# Designing a minibinder for a Streptomyces 2'-5' RNA ligase family protein

The target is a 2'-5' RNA ligase family protein from Streptomyces.

Target sequence: MVDHWDRTNWAPGTHAFYWLLTFSSMRLADHAQQCQDAIRHLAFDEISTESLHLAIGRIGPTDLSRTHIRSLADAVRRQRLPHRFPLSAIPLSASRGAVRYSVAPWTPVLALHAHPARASSTIGLPPMSASGYLRPHLGIAYCNRSLPASEVRAAIEPLRLLPAAPLFVDRVQIVEMRRADGAYHWQTVEEVSLQTA

Starting binder sequence: MDDFDDFEKAIPEIIEQLIELLEEHPKSKIVRKVVIEELEDLLKRTDNSEVKKFLIKALRKVLKILKKKGFKESAKPAEKIIEKYLKRR

All structures here are computed rather than measured, so read every effect on binding as a prediction.

## The binder's first helix

The binder's F7 rests against the target's L110. Would F7I count as an affinity-maturing swap?

Yes, predicted affinity rises. I7 keeps L110 and also meets the target's A111, so a compact, branched side chain may fit this nonpolar patch better than a flat ring. This design replaces the start as the reference, the best design so far and the basis for further swaps.

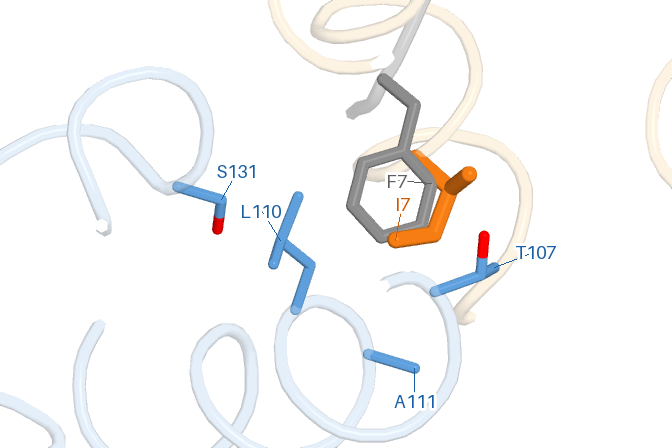
F7I near target L110 and A111, with the old side chain gray, the new one orange and target residues blue. Throughout, dashed lines are the polar contacts of just the one model drawn; the text follows the consensus of the predictions, so the two can differ.

The binder's Q17 lies against target W106 and R135. Which way does binding move with Q17N?

Nowhere; the prediction stays about flat. N17 keeps both neighbors and hydrogen-bonds to R135, while binder D3 and I7 lose contacts. The shorter amide seems adequate, but the reference keeps Q17.

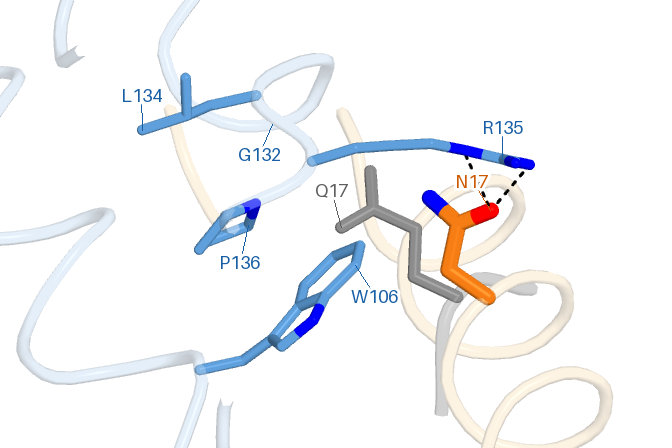
Q17N beside target W106 and R135.

The binder's L21 only grazes target S102, V103, A104 and W106. Does L21H undermine what the reference does well?

Yes, it weakens predicted binding. H21 contacts and hydrogen-bonds to S102, but binder H25 stops packing against that serine. A polar ring may be a poor substitute for leucine here, even with a hydrogen bond. L21 stays.

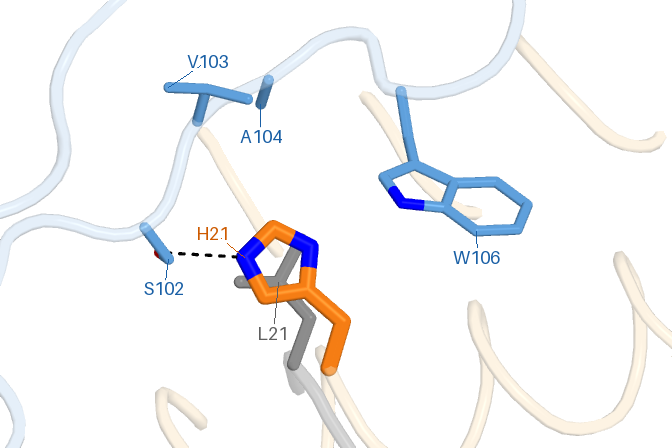
L21H with target S102, V103, A104 and W106.

The binder's E13 touches target G132. Would E13Q be a gain or a loss?

Neither, by prediction. Q13 touches the same glycine, suggesting that the negative charge matters little. The reference is unchanged.

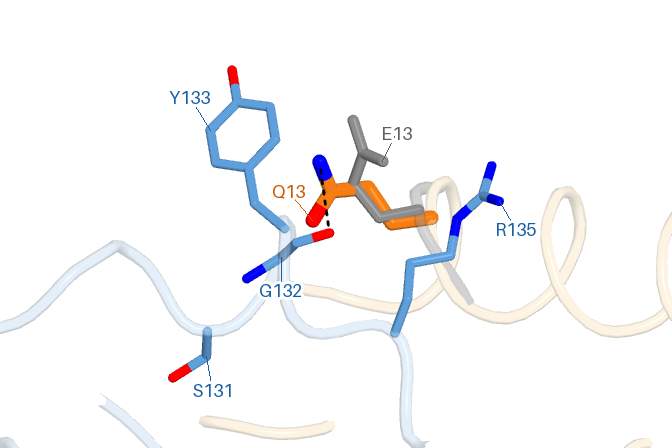
E13Q near target G132 and Y133.

The binder's I14 sits against target L110, and its L21 skims the stretch from S102 to W106. Would I14T/L21H outcompete the reference?

No, it is predicted to lose by a wide margin and is dropped. T14 only brushes L110 and G132, H21 now leans on A104 and W106, and binder H25 loses target L92. Since L21H alone costs less, the smaller, more polar threonine probably adds harm by giving up hydrophobic packing, though I14T is not tested by itself.

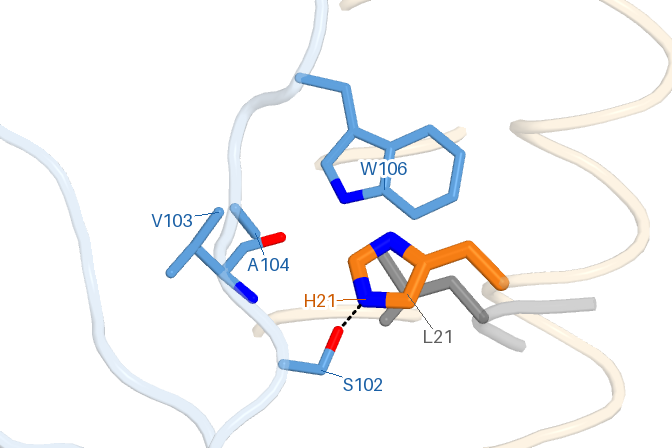
L21H in the I14T/L21H design, with target S102, A104 and W106.

The binder's D6 touches target A114 and forms a salt bridge with R118. Would D6G mature affinity?

No, it erodes predicted affinity, so D6 stays. G6 has no lasting target contact, and binder I7 and E13 lose contacts too. The missing charge pair could be responsible, as could glycine's tendency to loosen a helix.

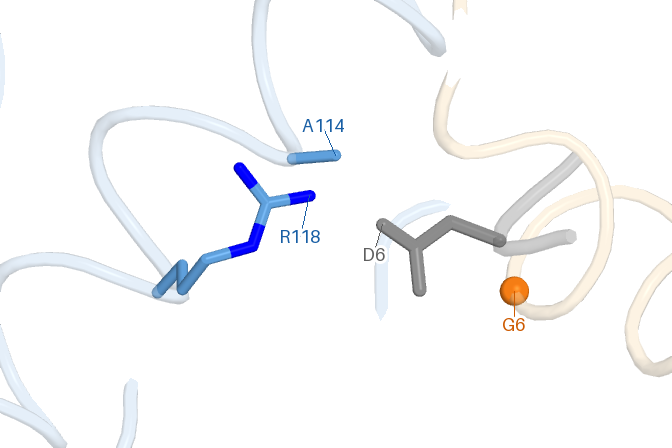
D6G opposite target A114 and R118.

Return to binder L21 and its light contact with target S102, V103, A104 and W106. Where does L21P take binding?

Downward, in the model, and the swap is discarded. P21 still grazes S102 through A104 but misses W106. A new salt bridge from binder E20 to target R100 does not rescue it. Proline lacks both leucine's reach and the backbone NH a helix relies on, either of which may matter.

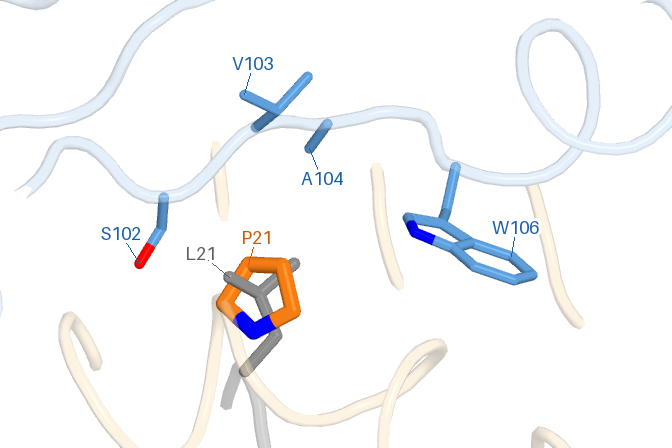
L21P with target S102, V103, A104 and W106.

L21A shortens that same lightly touching leucine to a methyl group. Does it undercut the reference?

Yes, predicted binding falls sharply, and the binder can no longer be placed on the target with confidence. Alanine suits helices, so the histidine, proline and alanine results together suggest a need for leucine's nonpolar bulk. Its faint contacts alone do not explain so large an effect. The reference keeps L21.

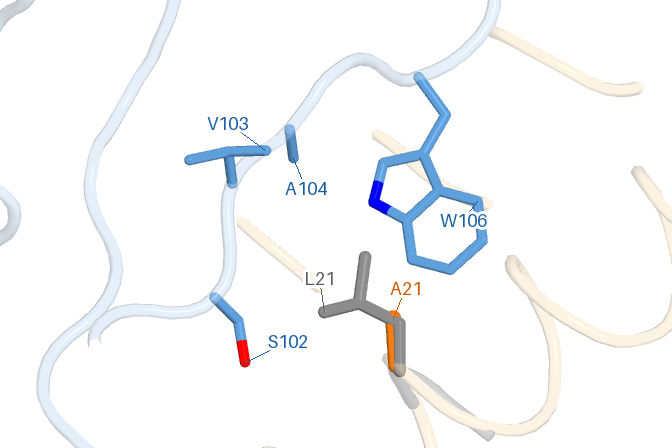
L21A laid onto the earlier design's pose, near target S102, A104 and W106.

## The loop between the binder's first two helices

The binder's H25 nestles against target I90, L92 and S102, hydrogen-bonding to the serine. Is H25F a gain or a loss?

A large predicted loss, so H25 remains. F25 keeps those neighbors and adds P91 and R160, but it cannot make the hydrogen bond, and binder E24 slips off target S93. The site seems to value a polar partner for S102 above extra ring contact.

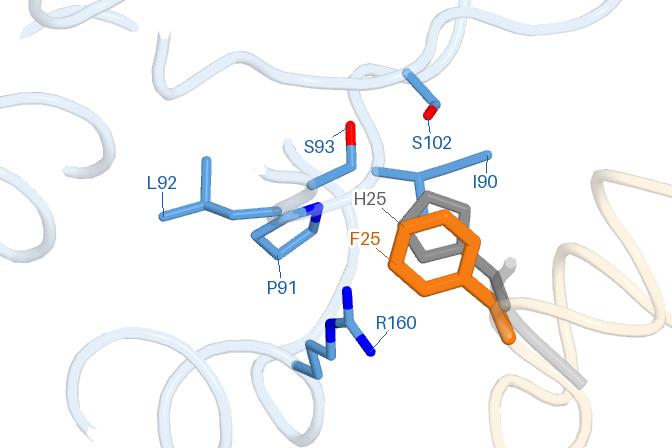
H25F among target I90, P91, L92, S102 and R160.

The binder's S28 makes only glancing contact with target I90. Would the S28Q design outcompete the reference?

Yes, it is predicted to, and it becomes the new reference. Q28 settles against I90 and hydrogen-bonds to the target backbone at R160 and L162. Glutamine's length probably brings its amide to groups that serine cannot reach.

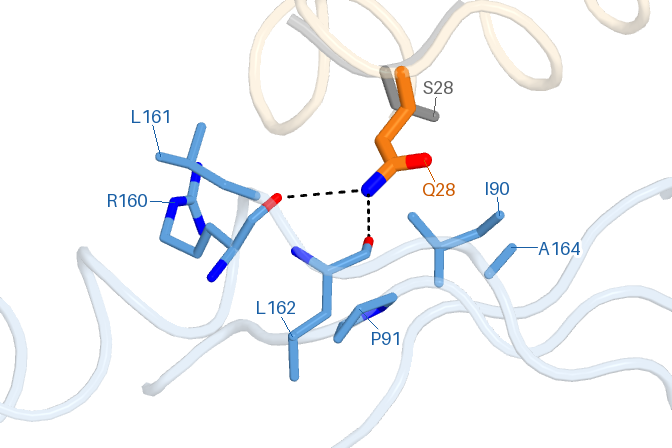
S28Q with target I90, R160 and L162.

## The edges of the interface

Back in the first helix, binder E13 still touches only target G132. Would E13W be an affinity-maturing change?

No, predicted affinity stays about level. W13 spreads across target W106, L110, Y133, L134 and R135, yet these contacts bring no clear benefit. With glutamate, glutamine and tryptophan faring alike, the position looks permissive. E13 is retained.

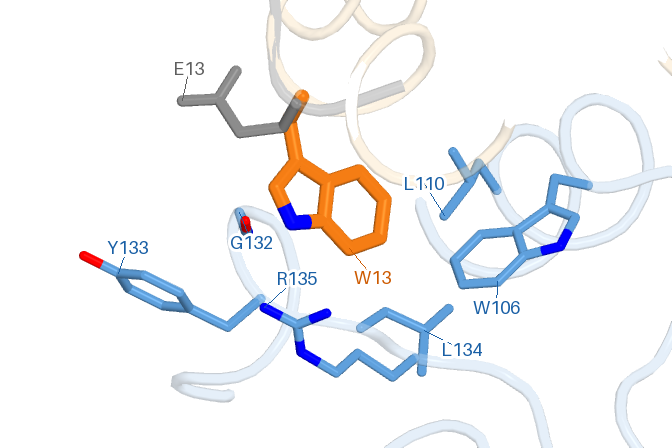
E13W beside target W106, L110, Y133 and R135.

In the binder's loop, K27 just brushes target L161. In which direction does K27H move binding?

Predicted binding hardly moves. H27 has no persistent target contact, and the lysine probably had little to lose. The reference stands.

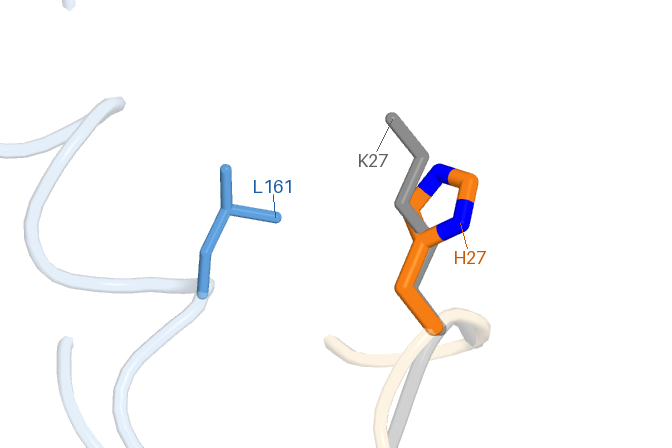
K27H near target L161.

## The binder's second helix and its N-terminus

The binder's E38 lies against target P105 and W106, hydrogen-bonding to the backbone of W106 and T107 and to the T107 side chain. Does K27E/E38Q, which also changes the lysine near target L161, undermine the reference?

Yes, modeled binding weakens, and neither swap is kept. E27 only skims R160 and L161. Q38 retains P105 and the T107 side-chain bond but loses the W106 contact and the backbone bonds. A carboxylate is well suited to the exposed NH groups at the start of a target helix, making E38Q the likelier cause, though the pair does not isolate it.

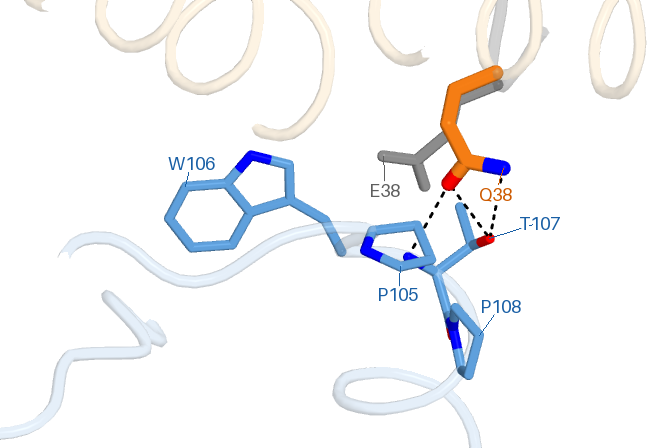
E38Q in the K27E/E38Q design, with target P105, W106 and T107.

Near the binder's N-terminus, D2 has no regular contact with the target. Would D2E bring a gain or a loss?

Neither is predicted. E2 is just as detached, so a longer acid presumably has nothing to engage. D2 stays.

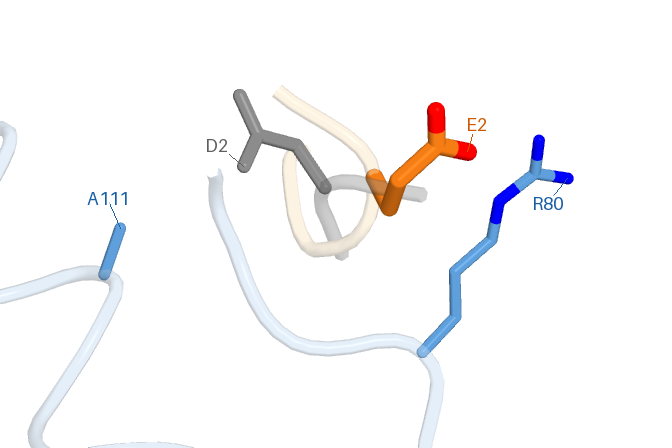
D2E with target R80 and A111.

The binder's V34 touches target P105, while its E38 holds the hydrogen bonds to W106 and T107. Would V34A/E38D outcompete the reference?

Yes, the prediction favors it, and both swaps are kept. A34 still touches P105, and D38 preserves the hydrogen bonds while also packing against T107. Elsewhere, binder L18 meets target W106 and H25 regains its packing against S102, although the salt bridge from D6 to R118 is lost. The shorter side chains may let the helix sit closer, but neither can be credited alone.

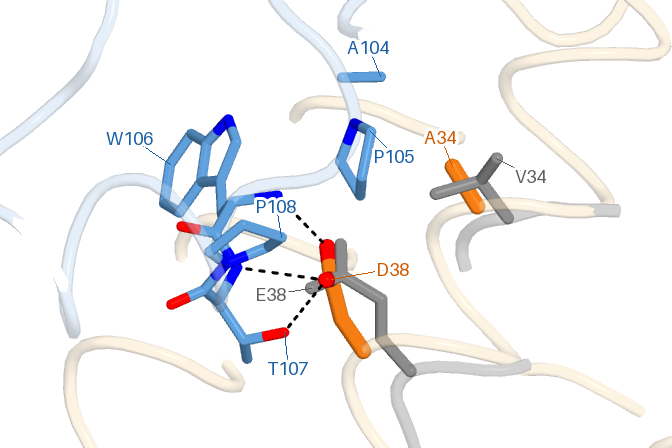
V34A/E38D against target P105, W106 and T107.

## What this target wants from a binder

The best design overall carries F7I/S28Q/V34A/E38D. It is predicted to bind far better than the start, with a confidently modeled interface.

Final binder sequence: MDDFDDIEKAIPEIIEQLIELLEEHPKQKIVRKAVIEDLEDLLKRTDNSEVKKFLIKALRKVLKILKKKGFKESAKPAEKIIEKYLKRR

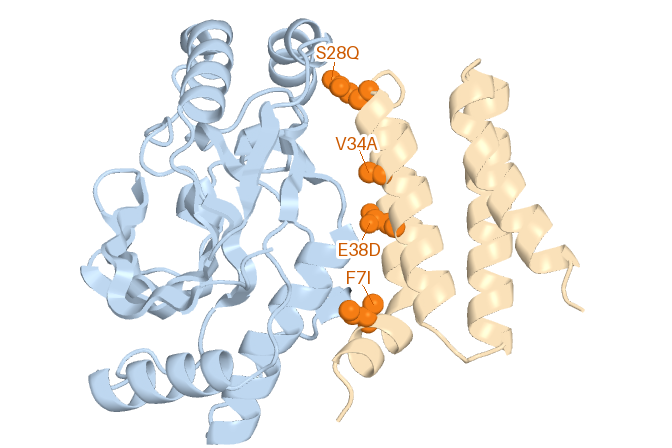
The final complex, with the target pale blue, the binder pale orange and side chains that differ from the start as orange spheres.

Along the binder's first helix, the predictions favor aliphatic side chains: isoleucine at 7 and probably 14 against target L110, and leucine at 21 beside target W106. Either amide serves at binder position 17, near target R135.

In the binder's loop, they favor side chains that both pack and hydrogen-bond: H25 for target S102, and Q28 for target I90 and the backbone at R160 and L162. In the second helix, they favor an acid at 38 facing the target's W106 and T107 backbone, with aspartate plus alanine at 34 the best combination tried.

The predictions argue against histidine, proline or alanine at binder position 21, phenylalanine at 25 and glycine at 6. Threonine at 14 and glutamine at 38 are suspect, though seen only in pairs. The single swaps at 2, 13 and 27 change little, and tryptophan at 13 shows that touching more of the target need not improve predicted binding.